Designing a minibinder against Nocardioides pyridoxamine 5'-phosphate oxidase

This site on pyridoxamine 5'-phosphate oxidase from Nocardioides poses a problem of mixed chemistry: nonpolar and polar side chains share a set of strands, next to a proline-rich loop. Covering them means displacing water from both kinds of surface. All structures and changes in binding described here are predicted, not measured.

Target sequence: MSIPVDVADLEQALADFGAGYLMTIGSGGRVKVVTVEPTVSDGVVVVSGPGKGTIANLAGNANVTLVFPPVLPKGFTLLVDGTAEAAGEDVRIAPSGAVLHRPAMHADGPPPPSSAGEQTDSCGNDCAPVTSTA

Starting binder, 90 residues: GDDDEIEFEVDLPEADDDDDDDEVDELVRRLVQILVRIFINHMRRNGFLDYDEAFEQVAFVIQRFFRNMGLHFPDDSRMREIIEEIIRDQ

The binder meets the site mainly through two helices and their connecting loop. Each round mutates the template, the best design so far. Residues belong to the binder unless marked as the target's.

Round 1. Mutating Phe8 to Ala, Val10 to Glu and His42 to Ser presumably makes the binder superior to the template at binding. Loop positions 8 and 10 give up only glancing contacts. In helix 1, Ser42 stays against target Pro69 but loses histidine's hydrogen bond to the target Pro70 backbone. Elsewhere, Glu7 loses a salt bridge, while Leu27 gains target Ile25 and Val31, and Asn46 gains target Val71. This added nonpolar coverage may explain the benefit. The design becomes the template.

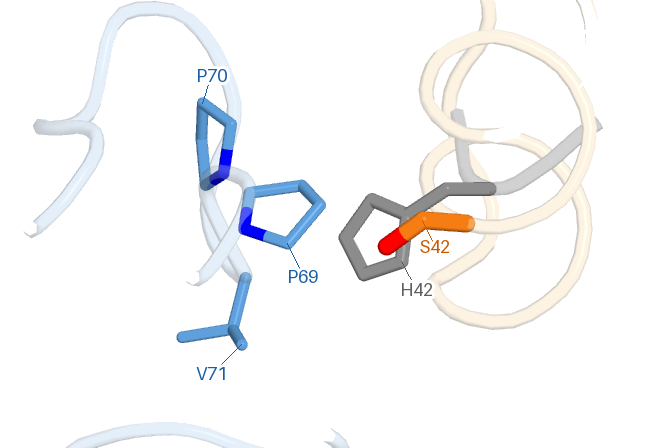
His42 to Ser near target Pro69 and Pro70, with the old side chain gray, the new one orange and target residues blue. Throughout, dashed lines are the polar contacts of just the one model drawn; the text goes by what most predictions agree on, which may be fewer bonds.

Round 2. The predicted effect of Phe39 to Tyr, Gln57 to His and Val61 to Thr is to leave binding about as it is. Tyr39 in helix 1 keeps the ring's contacts and adds a hydrogen bond to target Thr77. In helix 2, His57 gains target Pro70 and Arg102, while the more polar Thr61 loses target Met23 and Leu79. Gains and losses may cancel, and the template stays.

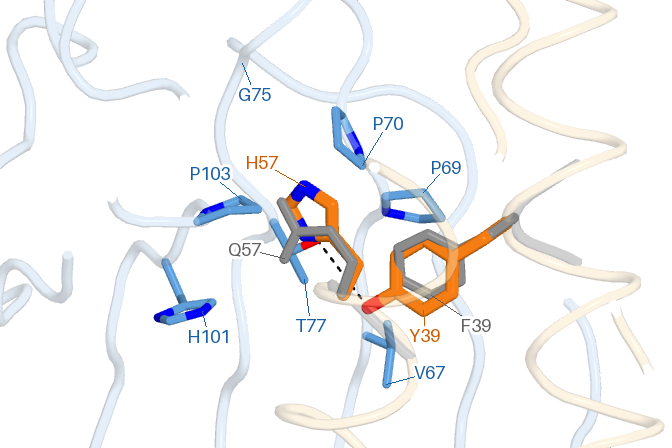
Gln57 to His and Phe39 to Tyr near target Pro70 and Thr77.

Round 3. Modeling suggests that with Asp2 to Gly, Asn46 to His, Glu53 to Gln and Glu56 to Asp, the binder roughly retains its affinity. Position 2 stays off the interface, and His46 still meets target Val71. In helix 2, Gln53 hydrogen-bonds to the backbone of target Lys74 and Gly75, and Asp56 to target His101. These bonds may merely replace bonds to water. Nothing is carried forward.

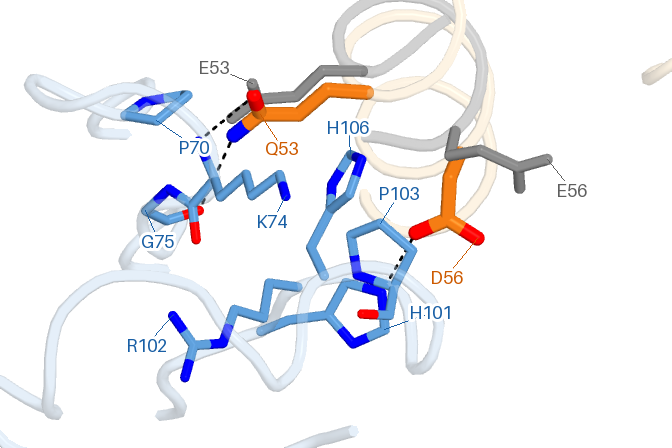
Glu53 to Gln and Glu56 to Asp near target Lys74, Gly75 and His101.

Round 4. Predicted binding after Ile34 to Val, Glu53 to Leu, Phe60 to Leu and Arg64 to Tyr is weaker. Val34 keeps target Val33, and Leu53 adds proline contacts. In helix 2, positions 60 and 64 both lose target Val99, and a neutral hydrogen bond replaces Arg64's salt bridge to target Asp81. Leu27 also disengages, so poorer strand coverage may contribute. The template stays.

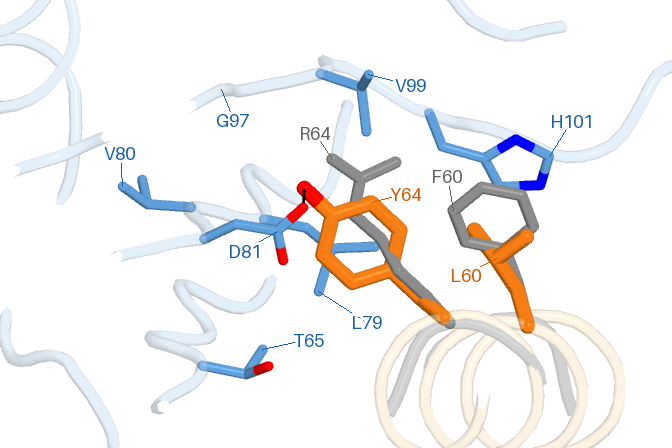
Arg64 to Tyr and Phe60 to Leu near target Leu79, Asp81 and Val99.

Round 5. After Phe39 to Asn, Phe48 to Arg, Glu53 to Leu and Leu71 to Val, computed binding deteriorates sharply. Phe39 covers target Val67, Pro69, Pro70 and Thr77, a patch Asn39 only grazes. In the connecting loop, Arg48 abandons target Pro70, Leu72 and Pro73. Leu53 gains contacts and position 71 remains marginal. Aromatic rings stack well against prolines, so their removal is the likeliest cause. The mutations are dropped.

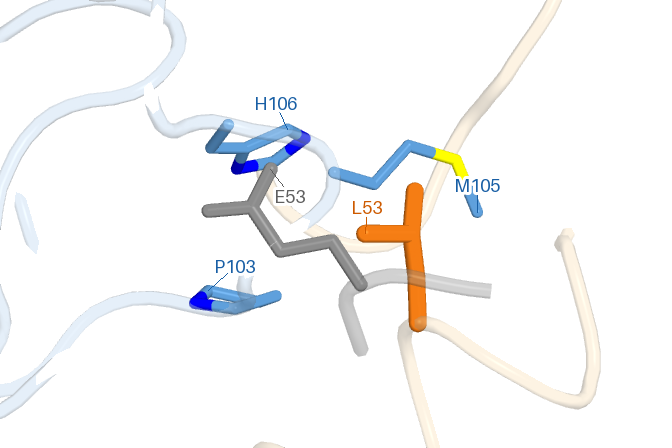
Glu53 to Leu near target Pro103, Met105 and His106, with the old binder laid onto the new pose.

Round 6. Leu27 to His, Phe48 to Leu and Glu53 to Arg presumably make this a far poorer binder than the template. In helix 1, His27 leaves target Ile25 and Val31 for target Gly28 through Arg30. Leu48 loses target Pro70 and Leu72, while Arg53 adds target Pro103 and Met105. Either nonpolar loss could be responsible. The template stays.

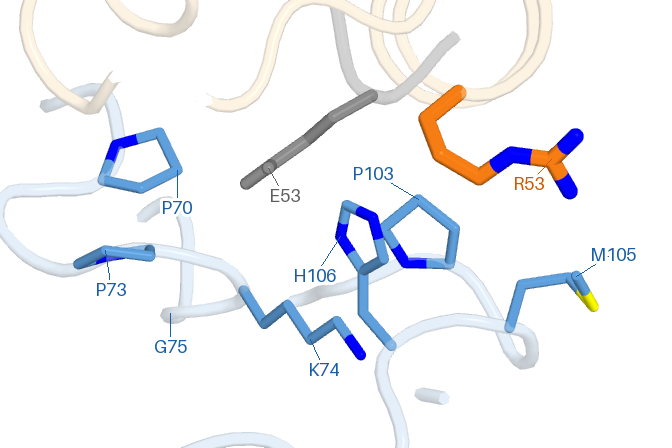
Glu53 to Arg near target Pro103, Met105 and His106.

Round 7. The expected effect of Asp50 to His, Gln57 to Leu, Phe60 to Ile and Asn68 to His is to weaken binding. Loop position 50 is peripheral. Leu57 cannot make glutamine's hydrogen bonds to target Thr77 and His101, and Ile60 loses target Leu79 and Val99. Late in helix 2, His68 gains backbone bonds but loses the bond to target Thr65. Unpartnered polar groups may be part of the cost. The template stays.

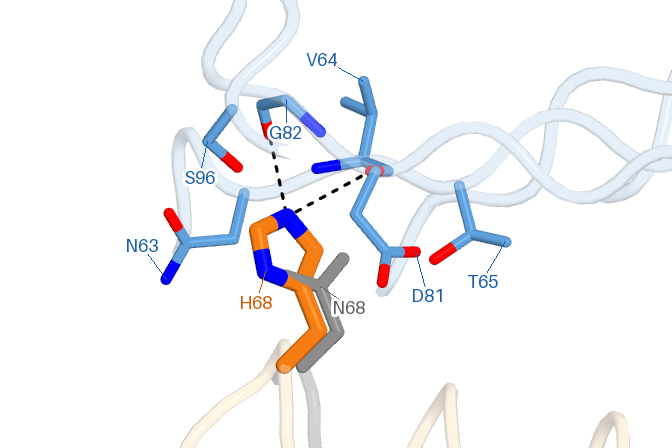
Asn68 to His near target Asn63, Thr65 and Gly82.

Round 8. Modeling suggests that with Leu31 to Tyr, Arg45 to Gln, Glu56 to Asp and Leu71 to Met, the binder loses a great deal of affinity. In helix 1, Tyr31 reaches target Ile25 and Gly29 as Leu27 loses its contacts, which suggests crowding. Gln45 lacks arginine's hydrogen bond to target Tyr21, Met71 has no lasting contact, and Asp56 behaves as in round 3. None is kept.

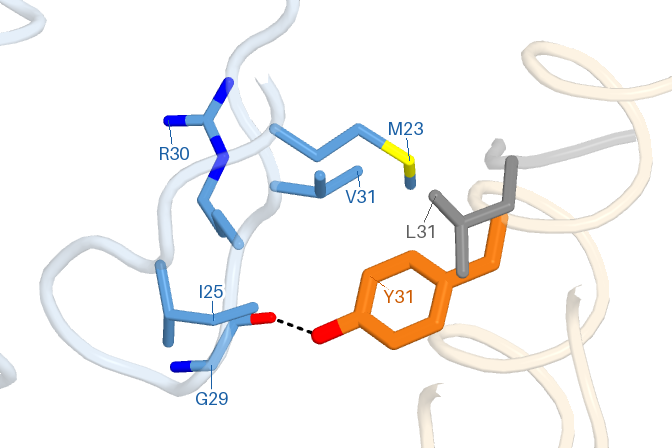
Leu31 to Tyr near target Ile25, Gly29 and Val31.

Round 9. Modeled binding after Leu35 to Met, Phe60 to Asn and Asn68 to Tyr is weaker. Met35 in helix 1 adds target Val33, but Asn60 retains only target His101. Tyr68 trades hydrogen bonds with target Val64 and Thr65 for one with target Gly82, and Leu27 again disengages. A compact amide may fit position 68 better than a ring. The template stays.

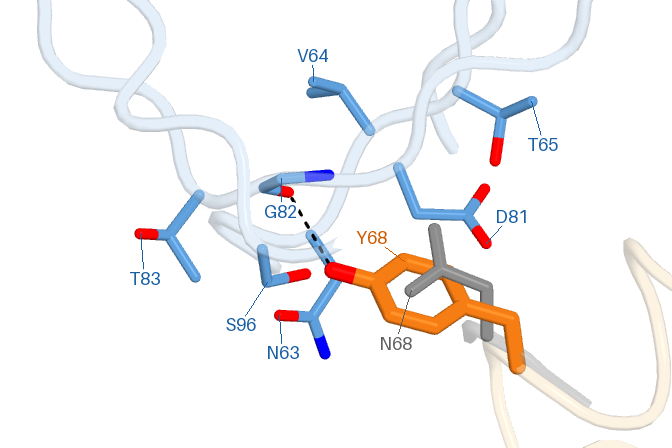
Asn68 to Tyr near target Val64, Thr65 and Gly82.

Round 10. After Ile34 to Val, Phe48 to Ala and Phe65 to Leu, predicted binding deteriorates. Val34 still meets target Val33. Ala48 no longer reaches the target's proline-rich loop, and Leu65 in helix 2 keeps target Met23 but loses target Ile25. The smaller side chains probably bury less nonpolar surface. The mutations are dropped.

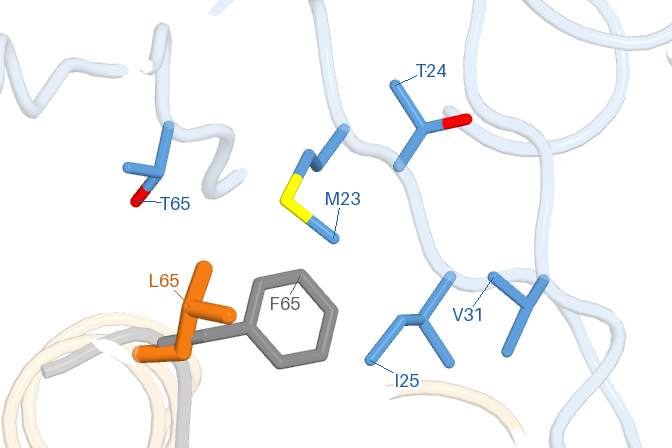
Phe65 to Leu near target Met23 and Ile25.

Round 11. Glu5 to Val, Val32 to Ala, Gln57 to His and Phe73 to Ala presumably make the binder superior to the template at binding. His57 gives up the backbone bond to target His101, keeps the hydrogen bond to target Thr77 and adds contact with target Pro70 and Arg102. A polar ring plausibly suits this mixed patch. The other positions have no lasting target contact, though they could act indirectly. This design becomes the template.

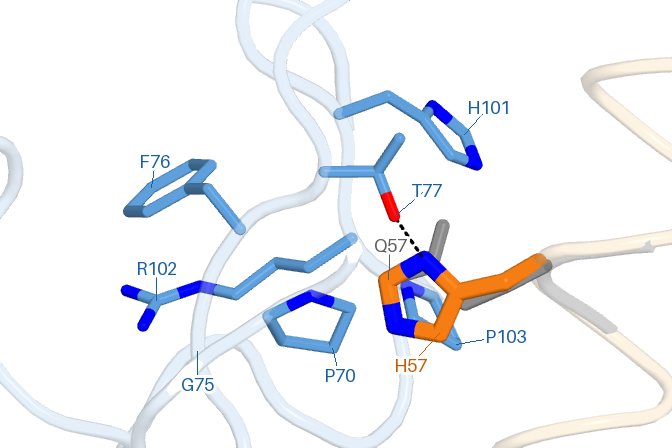
Gln57 to His near target Pro70, Thr77 and Arg102.

Round 12. The computed effect of Phe39 to Ile, Glu53 to Arg and Phe55 to Val is to leave binding roughly unchanged. Ile39 keeps only target Pro69. Arg53 trades a backbone bond to target Lys74 for contact with target Pro103 and Met105, and position 55 stays off the interface. Ile38 now reaches target Pro69, perhaps helping to compensate for the missing ring. The template stays.

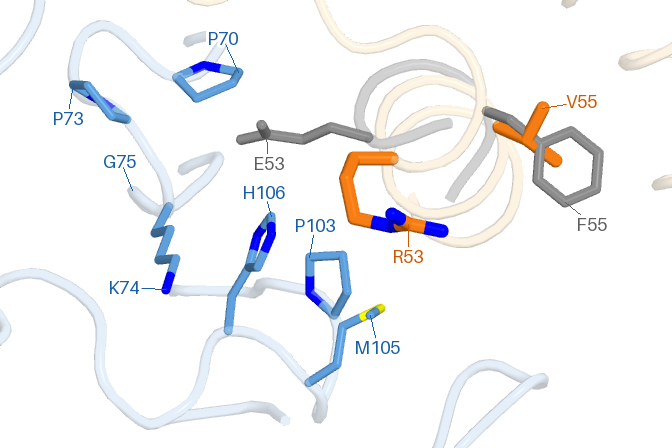
Glu53 to Arg and Phe55 to Val, with target Lys74, Pro103 and Met105.

Round 13. Modeling suggests that with Arg45 to Tyr, Phe60 to Lys and Arg64 to Ser, the binder retains similar affinity. Position 45 loses only a glancing contact. Lys60 lies against target Leu79 and His101, its methylenes apparently standing in for the ring. Ser64 loses target Val99 and the salt bridge to target Asp81; the contacts do not explain why this is tolerated. Nothing is carried forward.

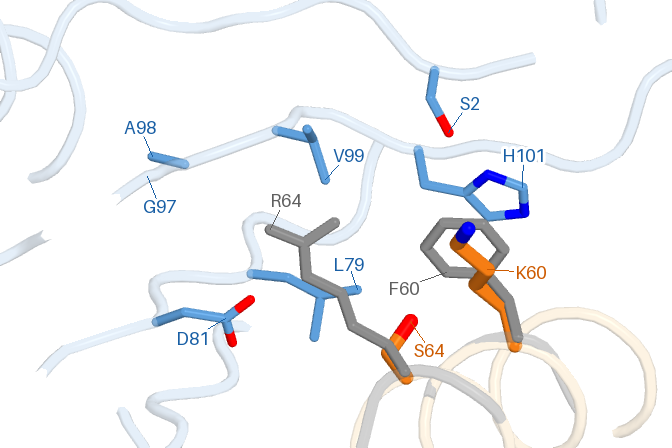
Phe60 to Lys and Arg64 to Ser near target Leu79, Asp81 and His101.

Round 14. Expected binding after Phe39 to Tyr, Phe48 to Met, Val61 to Ala and Met69 to Gln is weaker. Tyr39 again bonds to target Thr77, but His57 stops doing so. Met48 keeps only target Pro73, and Ala61 only target Leu79. At the end of helix 2, Gln69 bonds to target Asn61 and Asn63 but loses target Val64. Thinner nonpolar contact is a plausible cause. The template stays.

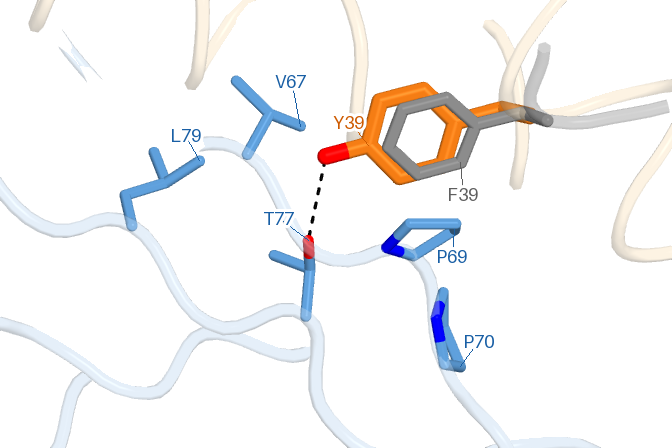
Phe39 to Tyr near target Val67, Pro70 and Thr77.

Round 15. After Ile38 to Phe, Ser42 to Glu and Phe48 to Leu, modeled binding deteriorates. In helix 1, Phe38 keeps target Tyr21 and adds target Val33, while Glu42 brings a charge beside nonpolar target Pro69. Leu48 loses target Pro70. Either that charge or the lost proline contact could be costly. None is kept.

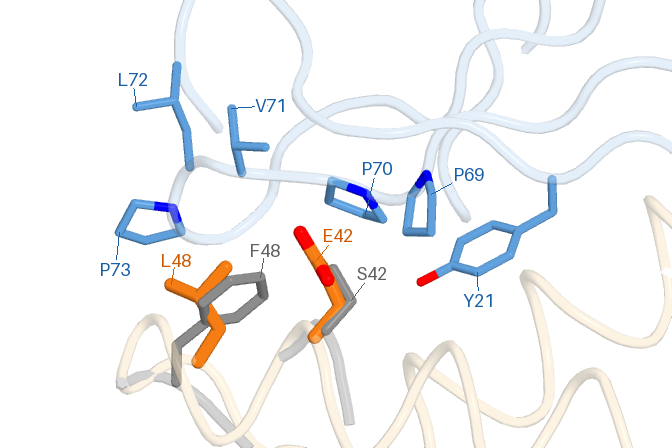
Phe48 to Leu and Ser42 to Glu near target Pro69 through Pro73.

Round 16. Leu31 to Phe, Phe39 to Ala, His57 to Tyr and Met69 to Ser presumably make the binder far inferior to the template at binding. Ala39 loses its whole patch, Tyr57 bonds to the target Gly75 backbone instead of target Thr77, and Ser69 keeps only a backbone bond to target Asn61. Phe31 spreads onto target Met23, Ile25 and Val33. The binder shifts on the target, perhaps because bulk is added in one place and removed in others. The template stays.

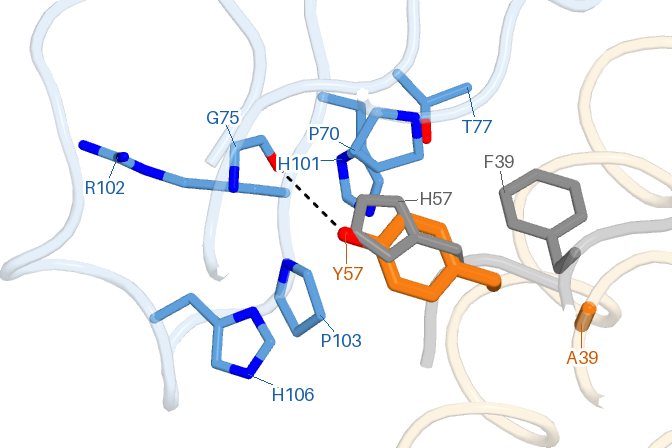
His57 to Tyr and Phe39 to Ala near target Pro70, Gly75 and Thr77.

The best design comes from round 11. It carries Phe8 to Ala, Val10 to Glu and His42 to Ser from round 1, plus Glu5 to Val, Val32 to Ala, Gln57 to His and Phe73 to Ala. It is predicted to bind far better than the start, with a confidently modeled interface.

Final sequence: GDDDVIEAEEDLPEADDDDDDDEVDELVRRLAQILVRIFINSMRRNGFLDYDEAFEHVAFVIQRFFRNMGLHAPDDSRMREIIEEIIRDQ

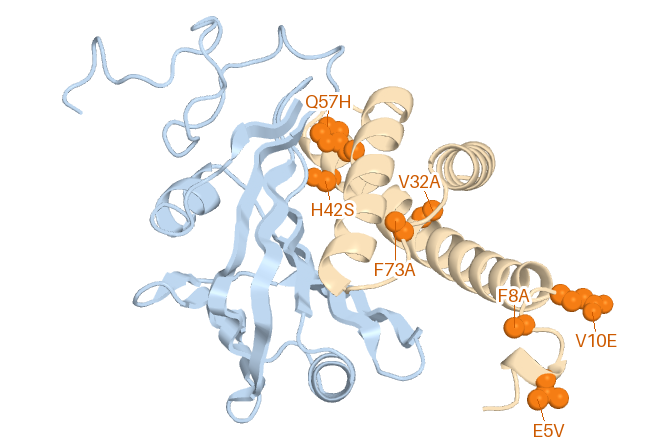
The final complex, with the target pale blue, the binder pale orange and side chains that differ from the start as orange spheres.

The predictions favor broad nonpolar coverage with a few well-placed polar groups, although no mutation is tested alone. Aliphatic Leu27, Leu31, Leu35, Val61 and Met69, together with Phe65, cover the target's strands. Phe48 covers its proline-rich loop, and every design replacing it fares worse. Position 39 appears to need a sizable hydrophobic side chain, with Tyr and Ile tolerated. The favored polar residues are His57, bonded to target Thr77, and Asn68, bonded to target Val64 and Thr65.

Positions 53, 56 and 64 allow more latitude, and position 60 accepts Lys as well as Phe. The predictions argue against rings at 31 or 68, small or polar replacements at 39 or 69, and changes that pull Leu27 off the target. Extra hydrogen bonds do not appear to repay the loss of nonpolar contact.